Engineer: The target is a bacterial tetrahydrofolate dehydrogenase/cyclohydrolase, NAD(P)-binding-like domain protein.

Target sequence: MAKKIIVVGASSGIGKELATLLLEQGHTVTLVARRDKELKSISASFNSSGKTNAFVIKHDVTNFDQTEAAFQKAVKSMKGLDEIYYASGIMHNIKPDEFDVEKDISMLNTNLLGCVAWLNPAANLFQNQKSGKIIGISSIAGDRGRRGNPVYNTSKAGMNTYLEALRNRLAVLGVQILTVKPGFIDTAMTKGMKGLFWLISAKEAAEIILKAADSGKENIYVPARWGLVGLIIRCIPSFIFKRLSI

Starting minibinder: QSDREQLLEFVEKLLEVAEEYIEENGDDDEEIRRQFKQFKALLLIVKAIAESDDFDEIVEAFFGDDDDQ

A model of the two together, with the target as the first chain:
Amino acid sequence: MAKKIIVVGASSGIGKELATLLLEQGHTVTLVARRDKELKSISASFNSSGKTNAFVIKHDVTNFDQTEAAFQKAVKSMKGLDEIYYASGIMHNIKPDEFDVEKDISMLNTNLLGCVAWLNPAANLFQNQKSGKIIGISSIAGDRGRRGNPVYNTSKAGMNTYLEALRNRLAVLGVQILTVKPGFIDTAMTKGMKGLFWLISAKEAAEIILKAADSGKENIYVPARWGLVGLIIRCIPSFIFKRLSI
Amino acid sequence: QSDREQLLEFVEKLLEVAEEYIEENGDDDEEIRRQFKQFKALLLIVKAIAESDDFDEIVEAFFGDDDDQ
Repeated sequence: MAKKIIVVGASSGIGKELATLLLEQGHTVTLVARRDKELKSISASFNSSGKTNAFVIKHDVTNFDQTEAAFQKAVKSMKGLDEIYYASGIMHNIKPDEFDVEKDISMLNTNLLGCVAWLNPAANLFQNQKSGKIIGISSIAGDRGRRGNPVYNTSKAGMNTYLEALRNRLAVLGVQILTVKPGFIDTAMTKGMKGLFWLISAKEAAEIILKAADSGKENIYVPARWGLVGLIIRCIPSFIFKRLSI
Repeated sequence: QSDREQLLEFVEKLLEVAEEYIEENGDDDEEIRRQFKQFKALLLIVKAIAESDDFDEIVEAFFGDDDDQ
């Protein structure tokens, strides 16, 4: 059945692949990203004379004052909303002895505050219509504070907690919330990194995510084998964990 | 190096670090010994899964979202 879907962070990575697959399945999709060039390229492939399947909104998720208007524009253009994906995210490189407030705040603004700003109006709409799906693209990095990027971990842990709180409010109203925790995905974010475990393509990740959303899952790791690593990481005693360089 | 081999290497390294810590520090702290015992039990379970010929099936059963049934 054709659905009406918002994809935030649709210009690259997992978000781009999600949007492309959803459009290929015949859904109506509003594509949201800071730069609209990539979005217009995607939408041109799926729009024809007299039929618009892809709508484009240029919006930087860190412009919180503009989010409500962008959300309402998307809903108006599609004449409703069934699902929203939050796939915007950034990860700055942080050196082992580096503390950089500007990089840290930048990650919080995009990964956490932008998520709250986009998903709050969707959650409000869905609680009133007693239907809908919210899919948040988080990370295994949110499972624990690690030495490599403390604030990136913080941003994703905050997102996980927020999505769980939404689920506990809204599940009884027929609204579904999916928390997605990828490991390493082959995107611009991971280019040049060494020692990556179980790297998969952004398209493969998107296929897994869409299948999970369709089956009503609440939490997944991508790919599923990261669930074993996530379990281990959450359970490592602190006296061991602080000695590890992970 | 396969996925299960990478997991086994990770688990063995964690066991090594944990065993060294407990050997040096474990005599006088019941809470550390308790946490070590619990963590070691988890690591042995994961090691058994990683050594199983059914690794992929077990992972899909616990963490997969395959819904073929």

All structures and binding effects here are computed predictions, not experimental measurements.

Round 1 is Q6L+Y21F+F39M. Binder Gln6 touches target Phe197, Tyr21 meets target Phe239 and Arg243, and Phe39 nestles among target Ile232, Cys235, Ile236, Pro237 and Ile240. What happens?

Analyst: The set is predicted to impair binding severely, so the start remains the reference. No reliable pose emerges, but flexible methionine may fill that hydrophobic patch less well than a ring.

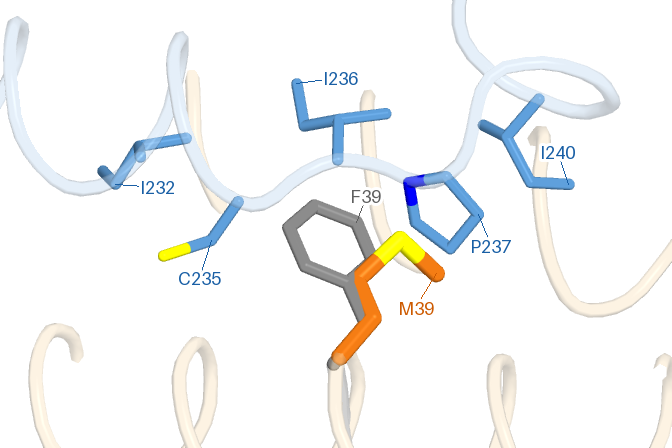
F39M, with the old side chain gray, the new one orange, and target Ile232, Cys235, Ile236, Pro237 and Ile240 blue. In every panel, a dashed line is a polar contact in that particular model; the text counts only contacts that most of the models share.

Engineer: Round 2 is Q35N+I49V+F63M. Binder Gln35 touches target Pro237 and Phe239, Ile49 meets target Leu228, and Phe63 covers target Ala224, Gly227 and Leu228.

Analyst: This is predicted to impair binding. The binder's placement is uncertain, so lost reach from the shorter side chains is only a guess.

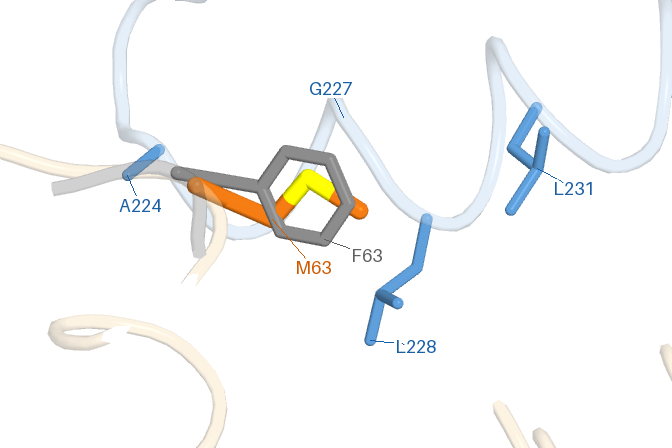
F63M beside target Ala224, Gly227, Leu228 and Leu231.

Engineer: And round 3, D3N+L42K+D66E? Binder Asp3 hydrogen-bonds to target Trp198 and forms a salt bridge with Arg225. Binder Leu42 contacts target Leu231 and Cys235, while Asp66 pairs with target Lys211.

Analyst: Impaired binding is predicted, without a dependable pose. Placing charged lysine against a nonpolar surface could be costly.

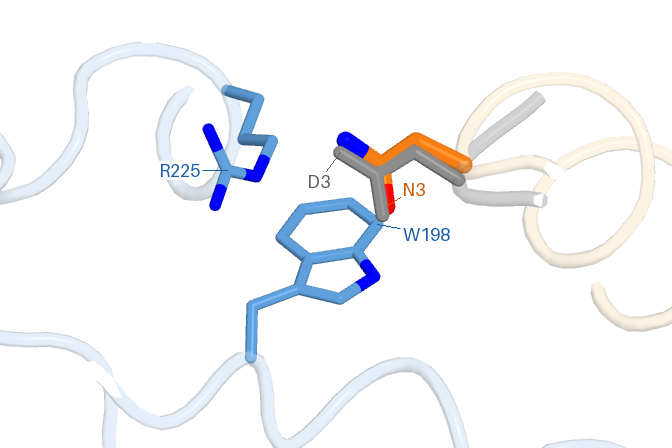
D3N beside target Trp198 and Arg225.

Engineer: Round 4, D3E+Y21M+F63M, revisits the binder residues facing target Arg225, Phe239 and Leu228, respectively.

Analyst: It is predicted to impair binding greatly, and the start still stands. No trustworthy contacts explain it, though removing both aromatic rings may matter.

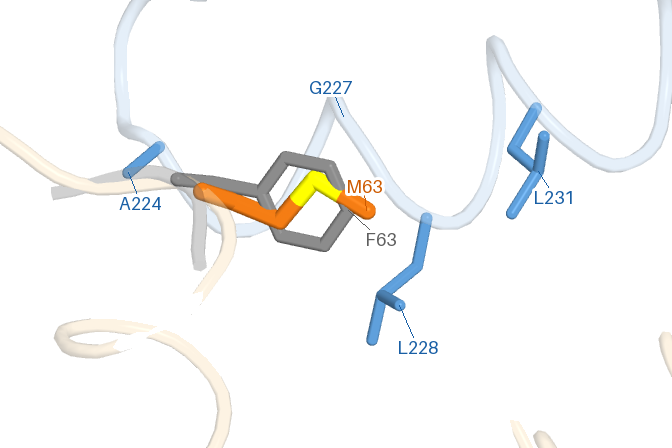
F63M near target Ala224, Gly227, Leu228 and Leu231.

Engineer: Round 5 is D3P+I32K+F63Y. Binder Asp3 meets target Trp198 and Arg225, Ile32 touches target Phe239, and Phe63 lies over target Gly227.

Analyst: These mutations are predicted to improve binding, giving a new reference. Pro3 loses the salt bridge but keeps both neighbours, and its backbone hydrogen-bonds to target Trp198. Lys32 still touches target Phe239. Tyr63 reaches target Tyr221 and hydrogen-bonds to the Gly227 backbone. Proline may suit the start of helix 1, but no mutation is isolated.

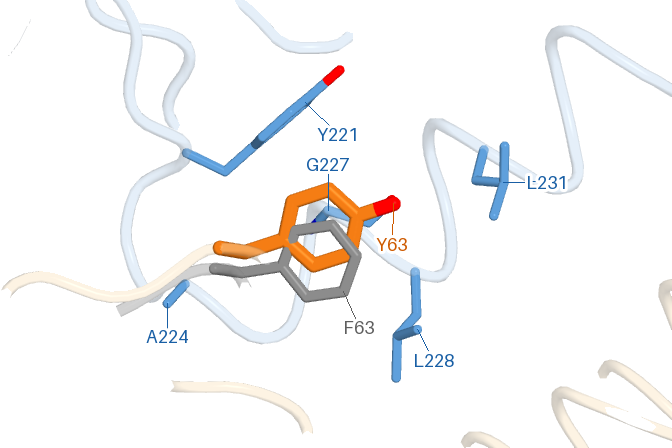
F63Y among target Tyr221, Ala224, Gly227, Leu228 and Leu231.

Engineer: What about round 6, Y21I+D66G? Binder Tyr21 rests against target Phe239 and Arg243, while Asp66, in the tail, grazes target Lys217.

Analyst: The pair is predicted to improve binding greatly and is carried forward. Ile21 keeps those partners and adds target Ile240, while Gly66 only brushes the target. Compact isoleucine may fit this hydrophobic patch better, and glycine may let the tail settle.

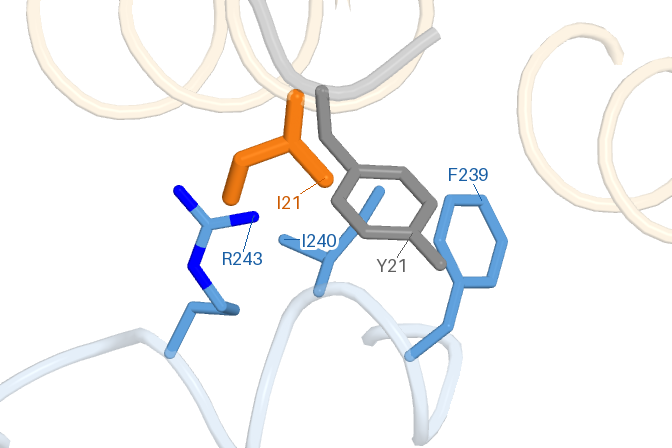
Y21I against target Phe239, Ile240 and Arg243.

Engineer: Round 7 is L42V+Y63F+D65V. Binder Leu42 touches target Leu231 and Cys235, and Tyr63 bonds to target Gly227. Binder Asp65 contacts target Ile208 and shares a backbone hydrogen bond with Ala212.

Analyst: Binding is predicted to improve, making this the reference. Val42 keeps the same partners. Phe63 loses the hydroxyl but gains a backbone hydrogen bond with target Tyr221, and Val65 lies against target Lys211 and Ala212. Binder Val46 and Val59 also reach target Leu228, suggesting snugger nonpolar packing overall.

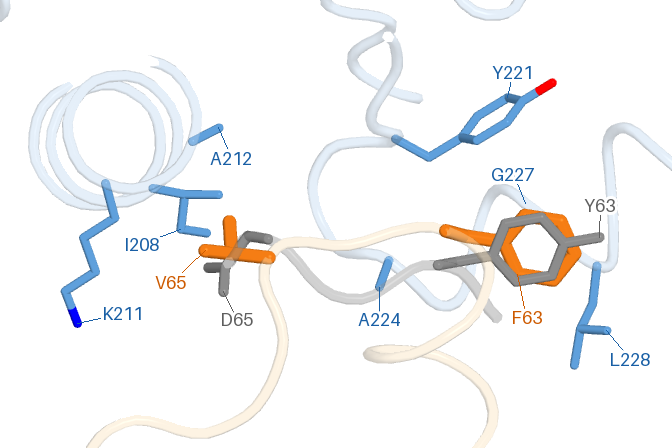
Y63F and D65V with target Ile208, Lys211, Ala212, Tyr221, Ala224, Gly227 and Leu228.

Engineer: Round 8 is F10M+N25Y. Binder Phe10 contacts target Met189, Leu196 and Ile232, and Asn25 skims target Phe239.

Analyst: Predicted binding is about unchanged, so the reference stays. Met10 merely grazes target Val229. Tyr25 meets target Arg243, which loses its salt bridge to binder Glu24. Gains and losses may cancel.

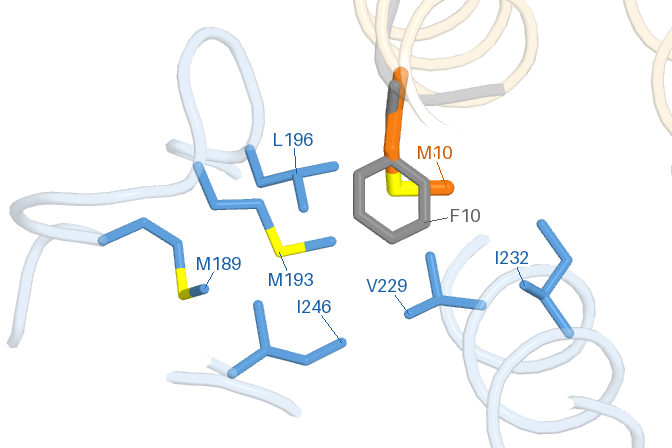
F10M among target Met189, Met193, Leu196, Val229, Ile232 and Ile246.

Engineer: And round 9, P3D+Q35L? Binder Pro3 sits against target Trp198 and Arg225, and Gln35 against target Pro237 and Phe239.

Analyst: The pair is predicted to impair binding, although Asp3 regains its salt bridge and Leu35 keeps its neighbours. Binder Phe63 loses target Tyr221, but the contacts offer no clear explanation.

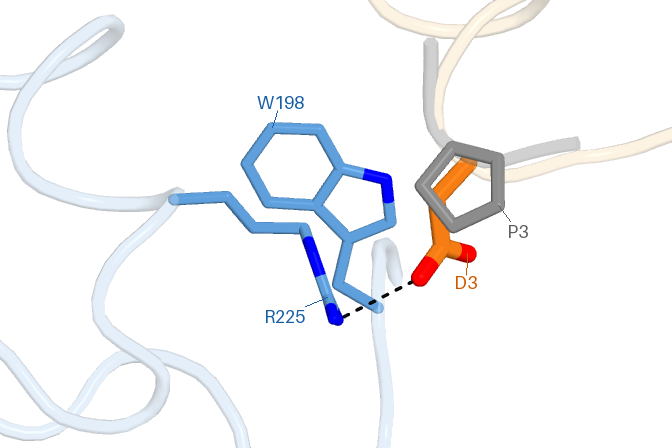
P3D beside target Trp198 and Arg225.

Engineer: Round 10 is L7V+L43A. Binder Leu7 touches target Trp198 and Leu228, and Leu43 touches target Ile232.

Analyst: The prediction is impaired binding. Val7 keeps its partners, but binder Ala43 and Phe39 both lose target Ile232. Trimming these leucines probably loosens the hydrophobic centre.

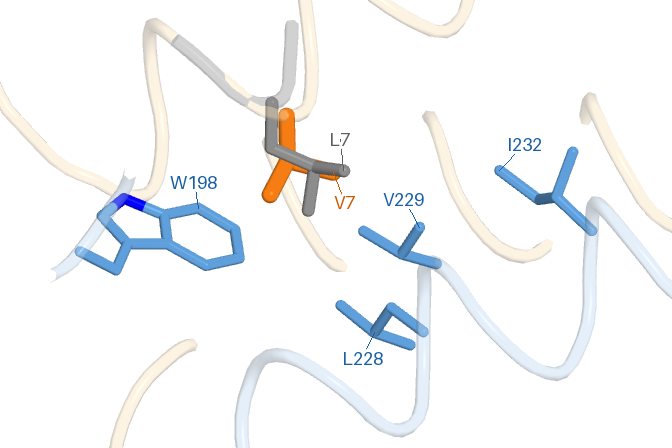
L7V near target Trp198, Leu228, Val229 and Ile232.

Engineer: Round 11 is N25Y+Q38R+A61R. Binder Asn25 and Ala61 brush target Phe239 and Lys217, respectively, while Gln38 has no lasting contact.

Analyst: Little change in binding is predicted, and the reference holds. Tyr25 rests on target Phe239, and neither arginine engages the target. Binder Phe63 again loses target Tyr221, so that contact may be dispensable.

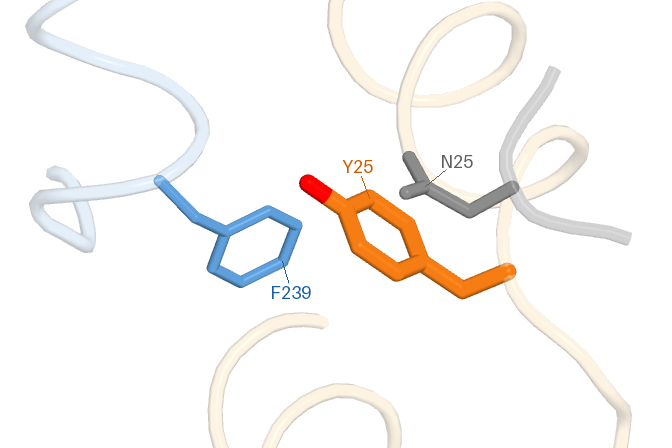
N25Y beside target Phe239.

Engineer: How does round 12, L7F+E9I+L43D, fare? Binder Leu7 meets target Trp198 and Leu228, Glu9 has no stable target partner, and Leu43 meets target Ile232.

Analyst: It is predicted to impair binding sharply. Phe7 adds target Val229 and Ile232, but Ile9 and Asp43 make no persistent contact, and binder Phe10 loses target Leu196 and Ile232. Aspartate likely suits this oily region poorly, and the new ring may crowd Phe10.

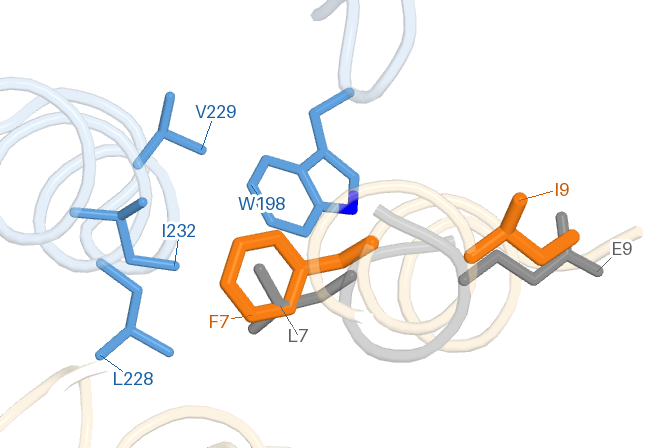
L7F and E9I with target Trp198, Leu228, Val229 and Ile232.

Engineer: Round 13 is E9D+K32D+F55W. Binder Glu9 is unengaged, Lys32 touches target Phe239, and Phe55 grazes target Arg225 and Leu228.

Analyst: Predicted binding stays about level, so nothing is adopted. Asp9 remains unengaged, and Trp55 packs more fully against the same neighbours. Asp32 still touches target Phe239, suggesting that charge matters little there.

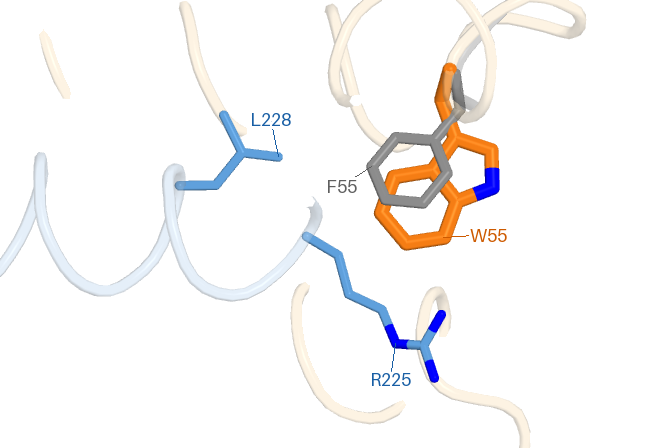
F55W beside target Arg225 and Leu228.

Engineer: Round 14 is I22L+K32G+E60V. Binder Ile22 and Lys32 contact target Phe239, and Glu60 contacts target Ala224.

Analyst: The reference stays, with essentially no predicted change in binding. Leu22 preserves its contact, while those of Gly32 and Val60 become glancing. Binder positions 32 and 60 appear forgiving.

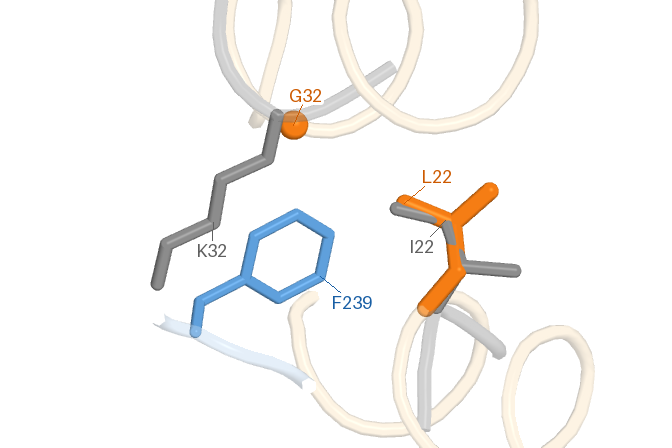
I22L and K32G around target Phe239.

Engineer: And round 15, A18V+F55V? Binder Ala18 sits against target Ile240, and Phe55 lightly touches target Arg225 and Leu228.

Analyst: Together they are predicted to impair binding severely. Val18 still meets target Ile240, while Val55 loses touch with the target. Branched valine may crowd position 18, or losing the ring may weaken the binder's own core.

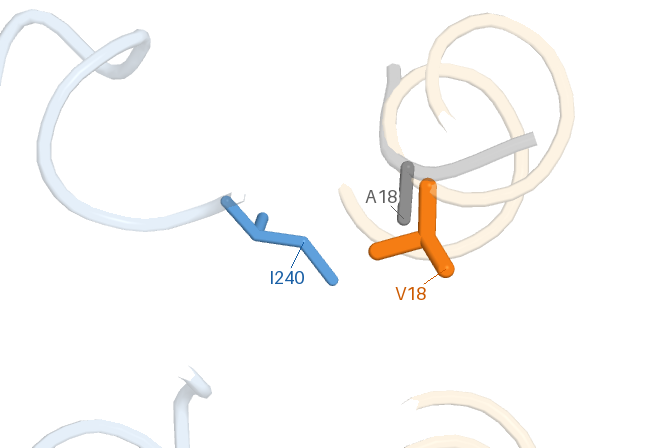
A18V against target Ile240.

Engineer: Round 16 is Q35I+F55W+F63M. Binder Gln35 meets target Pro237 and Phe239, Phe55 skims target Arg225 and Leu228, and Phe63 spans target Tyr221, Ala224, Gly227 and Leu228.

Analyst: Greatly impaired binding is predicted. Ile35 keeps its partners and Trp55 packs more fully, but Met63 loses target Tyr221 and Ala224, and binder Ile21 loses target Phe239. Since F55W appeared in a neutral round, suspicion falls on the other mutations.

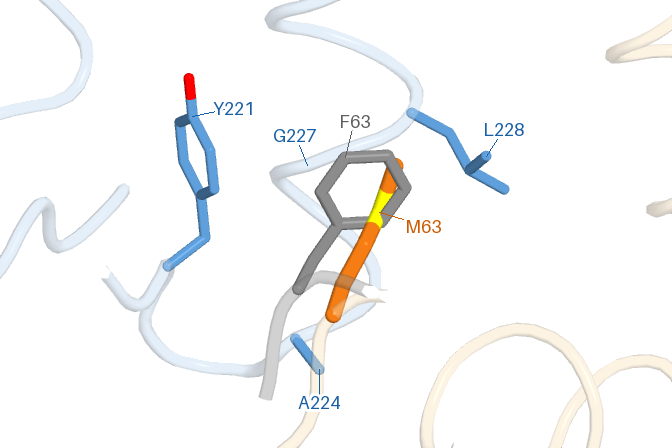
F63M beside target Tyr221, Ala224, Gly227 and Leu228.

Engineer: Round 17 is P3K+F10E. Binder Pro3 touches target Trp198 and Arg225, and Phe10 touches target Met189, Leu196 and Ile232.

Analyst: This is predicted to impair binding. Lys3 keeps its neighbours but brings positive charge near target Arg225, and Glu10 disengages. Methionine at position 10 also lost packing, in a neutral round, so unsuitable charge at either site seems the likelier cause.

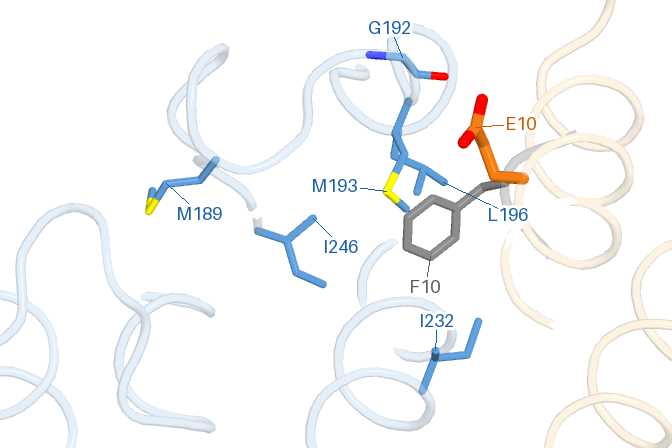
F10E among target Met189, Met193, Leu196, Ile232 and Ile246.

Engineer: Round 18 is A18L+E24Q+L43F. Binder Ala18 touches target Ile240, Glu24 forms a salt bridge with target Arg243, and Leu43 meets target Ile232.

Analyst: The combination is predicted to impair binding heavily. Leu18 still touches target Ile240, Gln24 replaces the salt bridge with a hydrogen bond, and Phe43 loses contact. The larger side chains may not fit, though the lost charge could contribute.

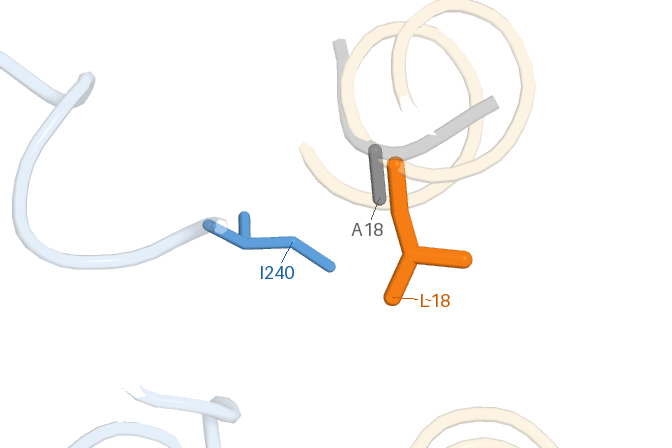
A18L against target Ile240.

Engineer: Which design is best overall?

Analyst: The round 7 reference, predicted to bind far better than the start. It carries D3P+Y21I+I32K+L42V+D65V+D66G, with position 63 back to phenylalanine.

Final sequence: QSPREQLLEFVEKLLEVAEEIIEENGDDDEEKRRQFKQFKAVLLIVKAIAESDDFDEIVEAFFGVGDDQ

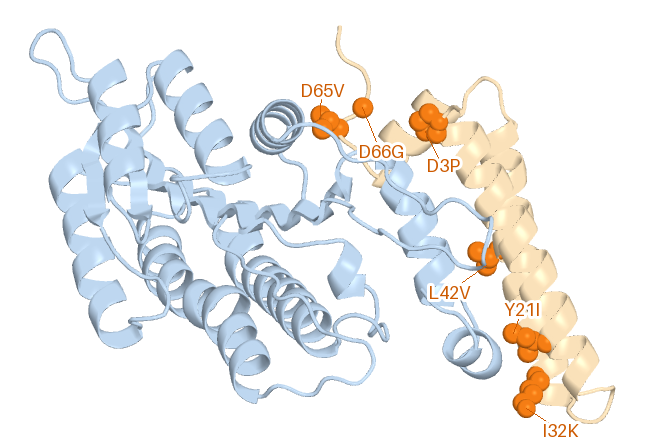
The whole final complex, with the target pale blue, the binder pale orange, and side chains that differ from the start as orange spheres.

Engineer: What does this target want from a binder?

Analyst: The predictions favor closely fitted nonpolar side chains along target Ala224 to Ile240, although combined mutations make each preference an inference. Binder Leu7, Phe10, Phe39, Leu43 and Val46 cover the centre around target Leu228 and Ile232, with Val42 alongside. Near target Phe239 and Ile240, the favored binder residues are small Ala18 and aliphatic Ile21, with Gln35 retained. Elsewhere, the predictions favor an aromatic ring at binder position 63 over target Gly227, Pro3 beside target Trp198, and uncharged Val65 and Gly66 in the tail. Binder positions 25, 32 and 60 look tolerant.

They argue against extra bulk at binder position 18, replacing Leu43, methionine at 63, charge at 10 or 42, and a positive residue at 3 next to target Arg225.